Tuning an antibody against a GntR-type helix-turn-helix protein

The target was an HTH gntR-type domain-containing protein from Actinomycetes, possibly just one domain of it: MIDFHLDLRSGVSPYQQLVQQVQRALRLGLLSVGDKLPTVKEVVAKLAINPNTVLKAYRELEHLGLVTPRPGWGRS

The starting binder was an antibody Fv: VH: EVQLQQSGAELVKPGASVKISCKASGYTFTDAIINWVKQSRGKSLEWIGYIFPAAGTTNYNQRFKGKATLTVDKSSSTAYIQLNSLTSEDSAVYYCARQSVLYDRVDTYWGQGTSVTVSS VL: DIVMTQTTSSLSASLGDRVTISCRASQDINDLLNWYQQKPDGTVKLLLYYASELFSGVPSRFSGSGSGTDYSLTISNLEPEDIATYYCQQEDVSPATFGGGTKLEIK

Backbone model:
Amino acid sequence: MIDFHLDLRSGVSPYQQLVQQVQRALRLGLLSVGDKLPTVKEVVAKLAINPNTVLKAYRELEHLGLVTPRPGWGRS
Amino acid sequence: EVQLQQSGAELVKPGASVKISCKASGYTFTDAIINWVKQSRGKSLEWIGYIFPAAGTTNYNQRFKGKATLTVDKSSSTAYIQLNSLTSEDSAVYYCARQSVLYDRVDTYWGQGTSVTVSS
Amino acid sequence: DIVMTQTTSSLSASLGDRVTISCRASQDINDLLNWYQQKPDGTVKLLLYYASELFSGVPSRFSGSGSGTDYSLTISNLEPEDIATYYCQQEDVSPATFGGGTKLEIK
């Protein structure tokens, strides 16, 4: 499962950082299609980020075909 | 139905502290964050911060660090904001707002607001 | 902090009119924008999220558009209950900041 981190000083929005971290993990083989993503609840608990930001990032990744929804867990 | 019931209006003297409650019902208290928002008369809304009851995680607007402290009591499904060292600049209506952390929902519900008046 | 600007502080319109309320962000906010309605009694409700998605129970005469830094709320066929102040808010970068509000009055 990917472990998200934010760099608040990078000039890259939190939304974009979440998307980019999944994309990078897929490119490097650290994450495969079908692997679980953390739930929105888990990401908010760890990063203190806006829940809508996490959800939007996950919807974007789904739109790009990089992840698929899973009931009751978050994206995978 | 989601409801957020806030405590009543406060009239306080400068230098005092006040604690406003926000009692939540109609949802699982640990499945949402509670935001706090300030509205001074004739001014826009200012986001103070939020607390996530499930983890105790907080996120504060830097402008309110040292002024506001956010806490929860999970056993009573109640969120609190404490405002310290009150001045006339703290006179405002304070709102709590519940925002879901569930994947399949974007839902946000606001409390009725609590008026705080700081006067000599 | 991201500055949210609503250049029109008040609007006056007639029942049945169509009005558009503008909101500009000081930087790209990736459509992470909400619209809120505050009634004269102080009641606040979410209208739209992600710039254009209608919140549950909000009439379809409310719509949102825009991207990047420029966003708008359109209210078609104004009704008496639409007397309120309308605020935009970004949620992309902490702190979540609000526009100054646009007060809608009906003649």

The site spanned target residues S13 to Q16 and a largely helical stretch from V40 to R59, along with W73 in a loop. Below, antibody residues carry HC or LC for heavy or light chain, unlabelled residues are the target's, and numbering is sequential along each chain. All structures and binding changes were computed, and none was checked by measurement. Each variant was built on the best design so far, the incumbent.

The first variant swapped LC N to H at position 30, L to F at 32, E to T at 91 and D to S at 92. The original residues touched S13, Y15, Q16, N50, N52, T53 and K56. With these swaps, predicted affinity fell sharply. No reliable bound structure emerged, so contacts could not explain the loss.

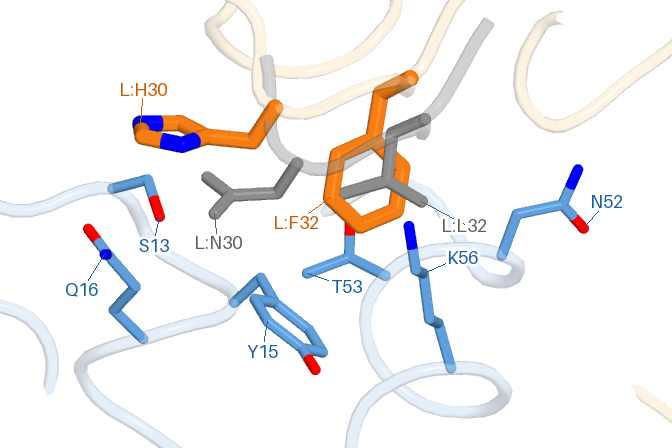
LC L to F at 32 and N to H at 30 near Y15, Q16 and K56, with old side chains gray, new ones orange and target residues blue. Throughout, dashed lines are the polar contacts of just the one model drawn; a bond that most other predictions lack is treated as absent in the text.

Next came HC V to D at position 101 and D to V at 104. The valine packed against K41, V44 and P51, while the aspartate had no steady partner. Per the model, the pair probably lowered affinity greatly. The pose was uncertain, but burying a charge against V44 and P51 may have been costly.

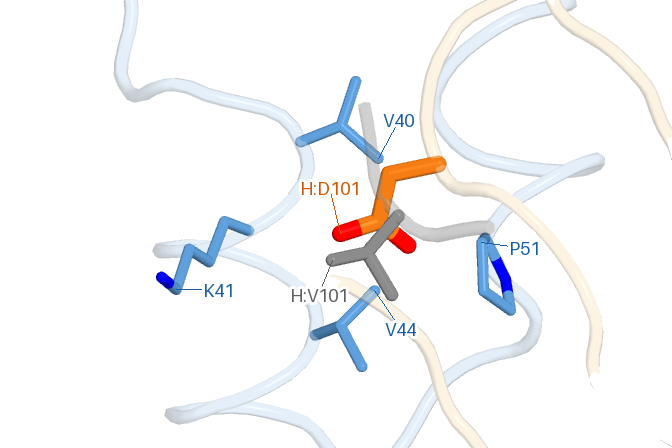
HC V to D at 101, overlaid on the earlier pose near K41, V44 and P51.

Another variant combined HC D to S at position 31, I to M at 33 and Y to S at 50 with LC Y to L at 49. In order, the originals formed a salt bridge with K41, rested on P51, hydrogen-bonded to the A48 and I49 backbone, and grazed R59. Predicted binding fell far short of the incumbent's, with no dependable structure to show why.

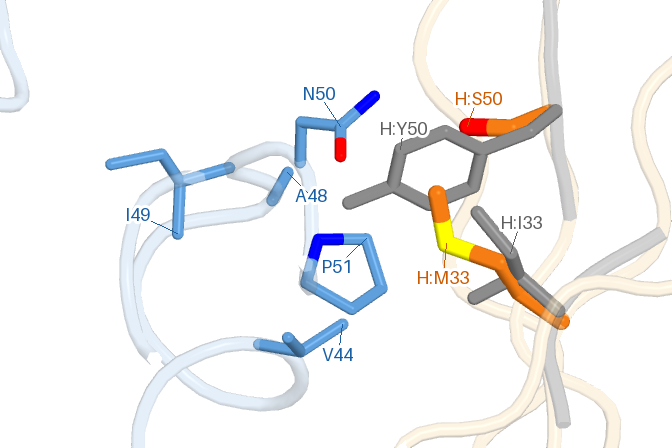
HC Y to S at 50 and I to M at 33, overlaid on the earlier pose near A48, I49 and P51.

HC S to T at position 100, V to A at 101 and Y to I at 103 came with LC Y to S at 50. The HC residues touched a largely nonpolar surface including V40, V44, P51 and L55, and the LC tyrosine lay against N52, K56 and R59. Computed affinity dropped steeply. The complex could not be placed reliably, leaving the cause open.

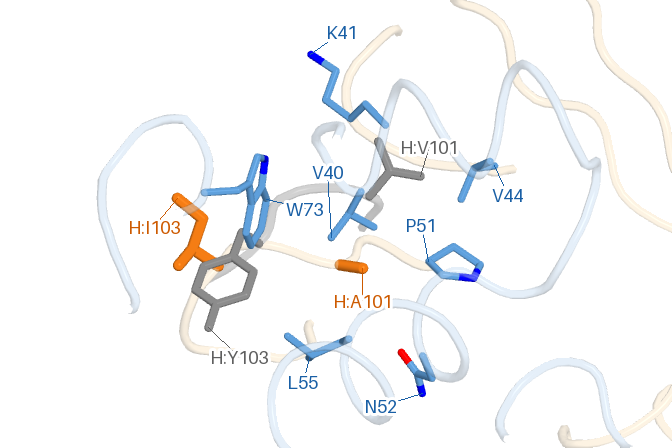
HC Y to I at 103 and V to A at 101 near V40, V44 and L55.

HC V to D at position 101 returned alongside HC A to S at 54, HC Y to F at 103 and LC D to P at 92. The valine and alanine touched K41, the tyrosine met V40 and L55, and the aspartate hydrogen-bonded to S13. The model suggested much weaker binding. It gave no trustworthy pose, though charge at HC 101 was again a suspect.

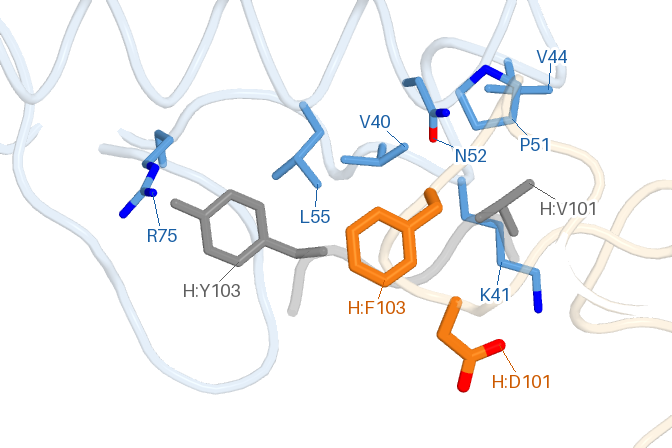
HC Y to F at 103 and V to D at 101, overlaid on the earlier pose near V40, P51 and L55.

The next swaps were HC A to L at position 55, Q to R at 99 and V to I at 101, plus LC Y to N at 50. The glutamine hydrogen-bonded to N50 and N52, while the others' partners included A45, V44 and K56. This variant badly underperformed the incumbent in predicted binding. Its placement was unresolved, so crowding by the larger HC side chains was only a guess.

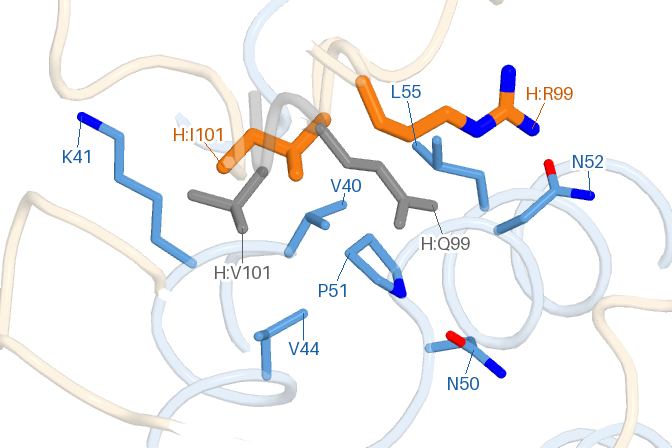
HC V to I at 101 and Q to R at 99 near N50, P51 and N52.

HC F to W at position 52 was paired with LC D to F at 92, replacing a ring against K41, V44 and A45 and a hydrogen bond to S13. Predicted affinity plunged. No clear pose emerged, but either site may have lacked room for extra bulk.

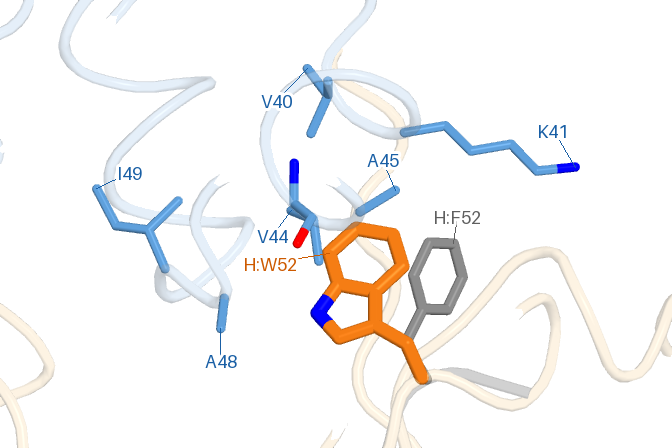
HC F to W at 52, overlaid on the earlier pose near K41, V44 and A45.

Then came HC V to A at position 106 and LC N to R at 30. The valine touched N52, and the asparagine hydrogen-bonded to S13 and Q16 while resting on Y15. Per the model, these swaps probably cut affinity severely. Without a credible complex, the reason stayed unknown.

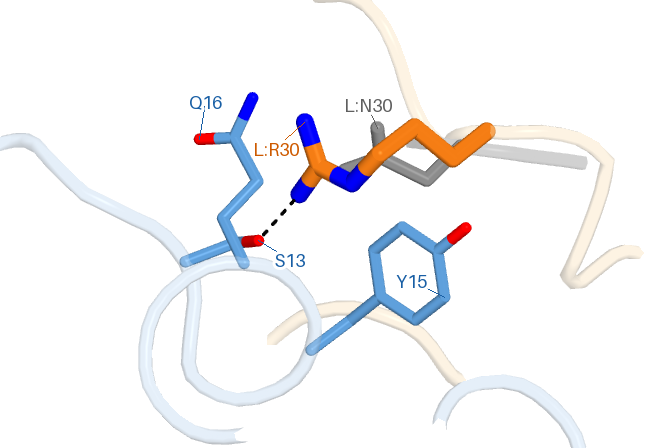
LC N to R at 30 near S13, Y15 and Q16.

HC A to Y at position 55 and LC Y to D at 49 replaced residues that packed against A45 and brushed R59, respectively. Predicted binding trailed the incumbent's. The new tyrosine still met A45, and the aspartate found no steady partner. Despite added contacts around W73, HC T57 lost its hold on A45 and A48, suggesting that the larger ring disturbed its own loop.

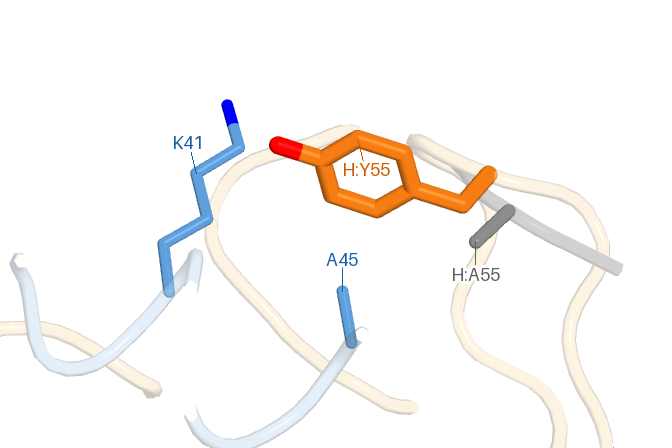
HC A to Y at 55 near K41 and A45.

An all-HC variant swapped I to V at position 33, Y to N at 50, Y to W at 103 and R to I at 105. The originals touched P51, A48, I49 and the surface around L55. Modelled affinity fell a long way, and the structure was too uncertain to implicate any one swap.

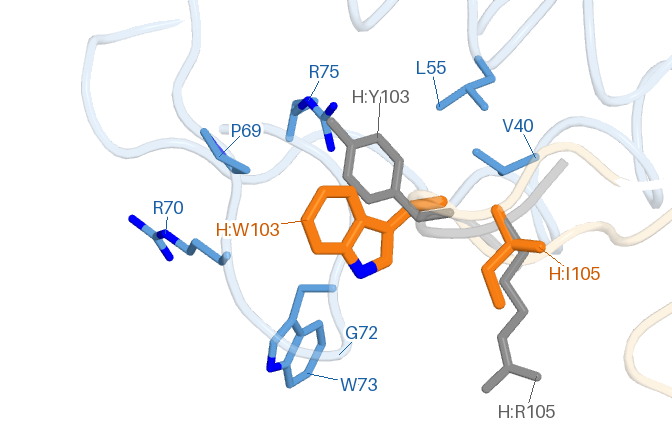
HC Y to W at 103 and R to I at 105 near L55, W73 and R75.

HC L to N at position 102 accompanied LC N to Y at 30. The leucine had no steady contact, while the asparagine met S13, Y15 and Q16. Per the model, the pair probably boosted affinity, and this variant became the incumbent. The tyrosine packed against all three residues and kept the Q16 hydrogen bond, while LC D92 gained one to the Y15 backbone. Since HC N102 also lacked a partner, the ring's broader coverage seemed the likelier cause, though the swaps were not tested separately.

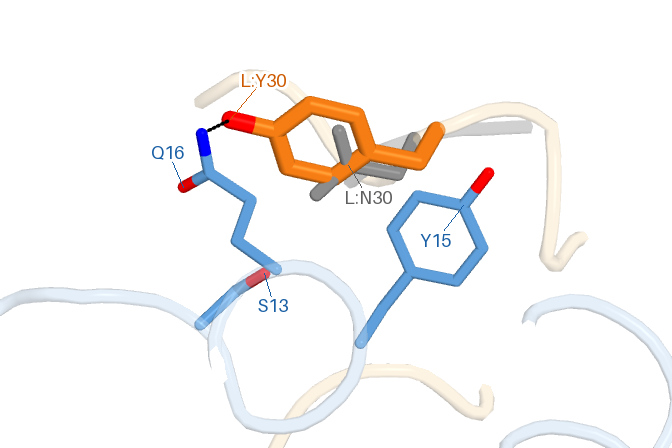
LC N to Y at 30 near S13, Y15 and Q16.

On that background came HC Y to I at position 103 and LC E to L at 91. The tyrosine now only grazed L55, and the glutamate touched N50 and hydrogen-bonded to N52 and T53. Predicted binding roughly paralleled that of the incumbent, which stayed. The isoleucine nestled among V40, L55, Y58, W73 and G74, while the leucine gave up the N52 hydrogen bond, so gain and loss may have cancelled.

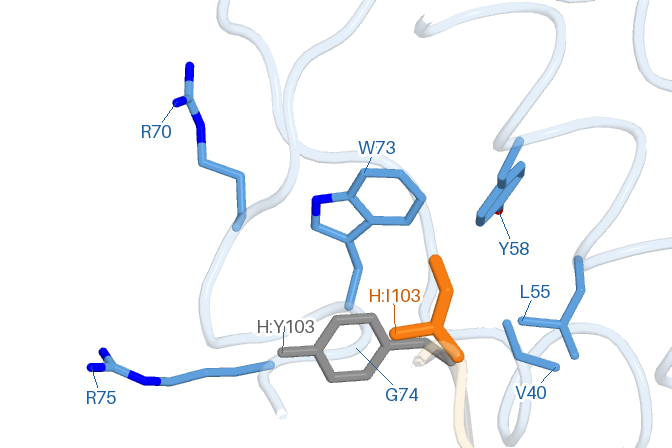
HC Y to I at 103 near V40, L55, Y58 and W73.

HC D to E at position 31 and LC V to E at 93 altered the K41 salt bridge partner and a light contact with S13 and P14. Computed affinity fell. LC E93 packed against P14, but HC E31 hardly reached K41, and hydrogen bonds to the Y15 and K56 backbones vanished. The salt bridge probably depended on side-chain length as well as charge.

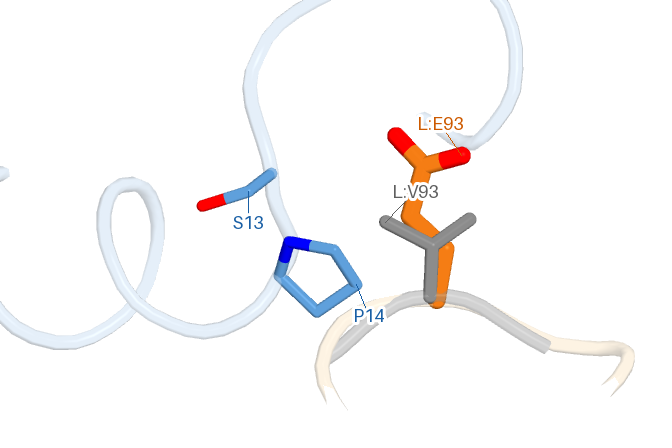
LC V to E at 93 near S13 and P14.

LC Y to N at position 30 and D to H at 92 changed two residues that together held S13, Y15 and Q16. The model pointed to a large loss of affinity. The asparagine touched only Y15, and the histidine leaned on S13 without hydrogen-bonding. Stripping both packing and polar bonds from one patch was the likely cause.

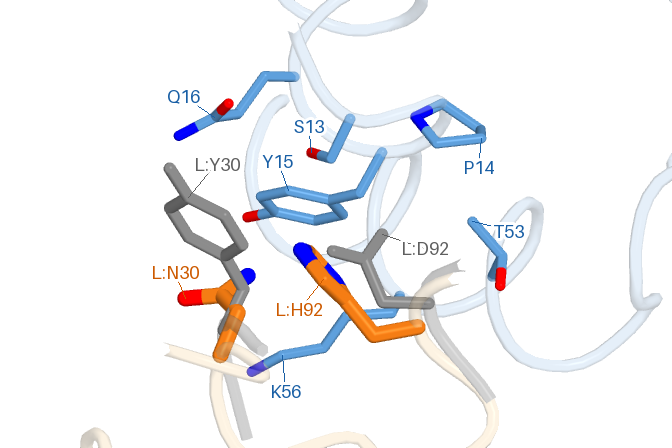
LC D to H at 92 and Y to N at 30 near S13, Y15 and Q16.

HC T to V at position 30, D to F at 31 and Y to S at 103 joined LC V to I at 93. The aspartate paired with K41, while the others skimmed K41, L55, S13 and P14. The variant underperformed the incumbent in predicted binding. The isoleucine packed against S13, but that apparently could not offset losing the salt bridge and the bond from LC D92 to Y15.

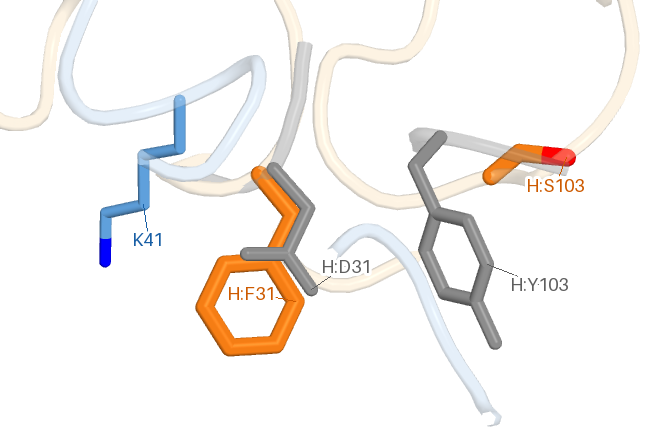
HC Y to S at 103 and D to F at 31, shown with K41 and the old binder overlaid on the new pose.

HC Y to M at position 50 was combined with Y to I at 103. The first tyrosine hydrogen-bonded to the A48 and I49 backbone, and the second brushed L55. Predicted affinity rose, and both swaps were carried forward. The methionine only skimmed V44 and A48, while the isoleucine packed against W73. New links from HC D104 to R75 and LC E91 to N50 may have outweighed the lost hydrogen bonds, though the contacts did not clearly explain the gain.

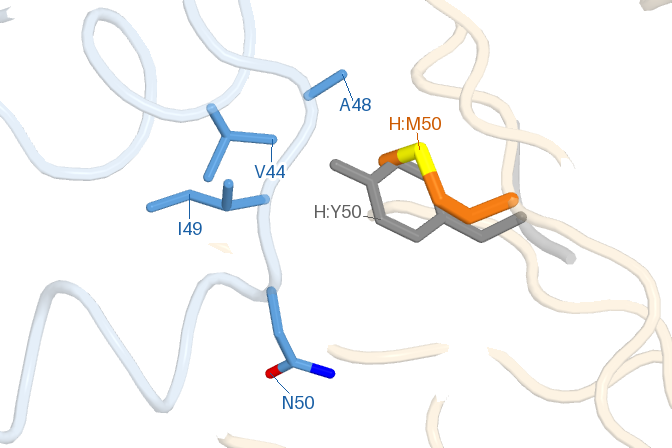
HC Y to M at 50 near V44, A48 and I49.

HC N to T at position 102 and I to V at 103 came with LC Y to F at 30 and L to I at 32. The HC pair grazed R75 and packed against W73, and the LC pair covered S13, Y15, Q16, T53 and K56. Per the model, the swaps probably raised affinity, giving a new incumbent. LC F30 and I32 kept the same packing partners without the Q16 hydrogen bond, while HC T102 and V103 lightly touched K41 and L55. LC D92 bonded to the Y15 backbone again, and the R75 salt bridge disappeared. A closer fit around Y15 was plausible, but no single swap could take credit.

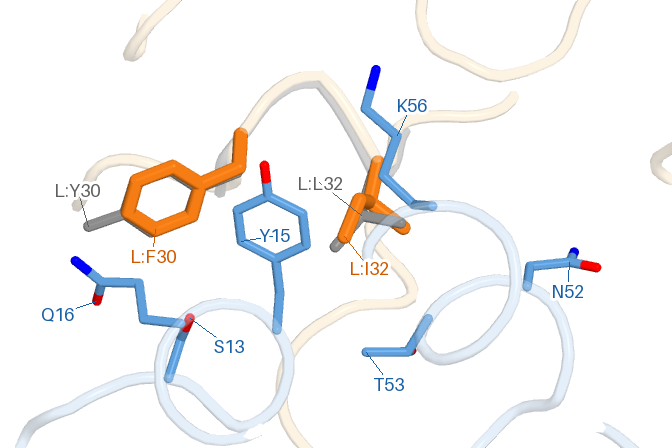
LC Y to F at 30 and L to I at 32 near Y15, Q16, T53 and K56.

That variant was the best overall, predicted to bind far better than the start: VH: EVQLQQSGAELVKPGASVKISCKASGYTFTDAIINWVKQSRGKSLEWIGMIFPAAGTTNYNQRFKGKATLTVDKSSSTAYIQLNSLTSEDSAVYYCARQSVTVDRVDTYWGQGTSVTVSS VL: DIVMTQTTSSLSASLGDRVTISCRASQDIFDILNWYQQKPDGTVKLLLYYASELFSGVPSRFSGSGSGTDYSLTISNLEPEDIATYYCQQEDVSPATFGGGTKLEIK

It carried HC M50, T102 and V103, together with LC F30 and I32.

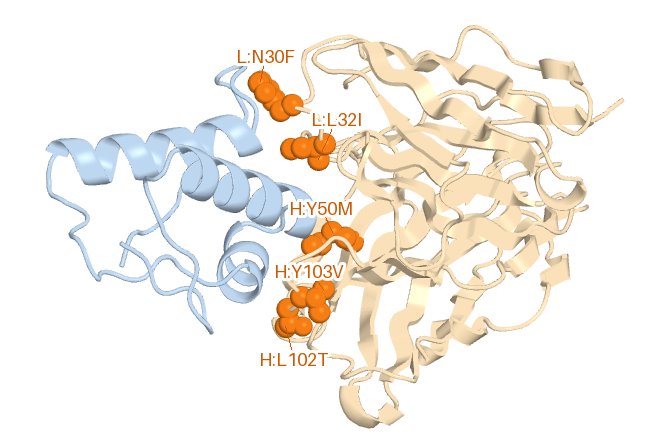
The whole final complex, with the target pale blue, the binder pale orange and side chains that differ from the start as orange spheres.

Because swaps always came in groups, the lessons for single positions remained inferences. Around Y15, the predictions favored phenylalanine or tyrosine at LC 30, a branched aliphatic residue at LC 32 and a hydrogen-bonding aspartate at LC 92. From K41 to P51, they favored aspartate at HC 31 for the salt bridge, with nonpolar packing from HC I33, F52, A55 and V101. The best design also kept HC T57 and N59 bonded to the target backbone, HC Q99 and LC E91 at N50, and LC Y50 and E53 against R59. HC 50 and 103 did not need tyrosine, accepting methionine and a branched aliphatic residue, respectively. The predictions argued against charge at HC 101, extra bulk at HC 52 or 55, small polar residues at LC 50, and replacing either HC D31 or LC D92.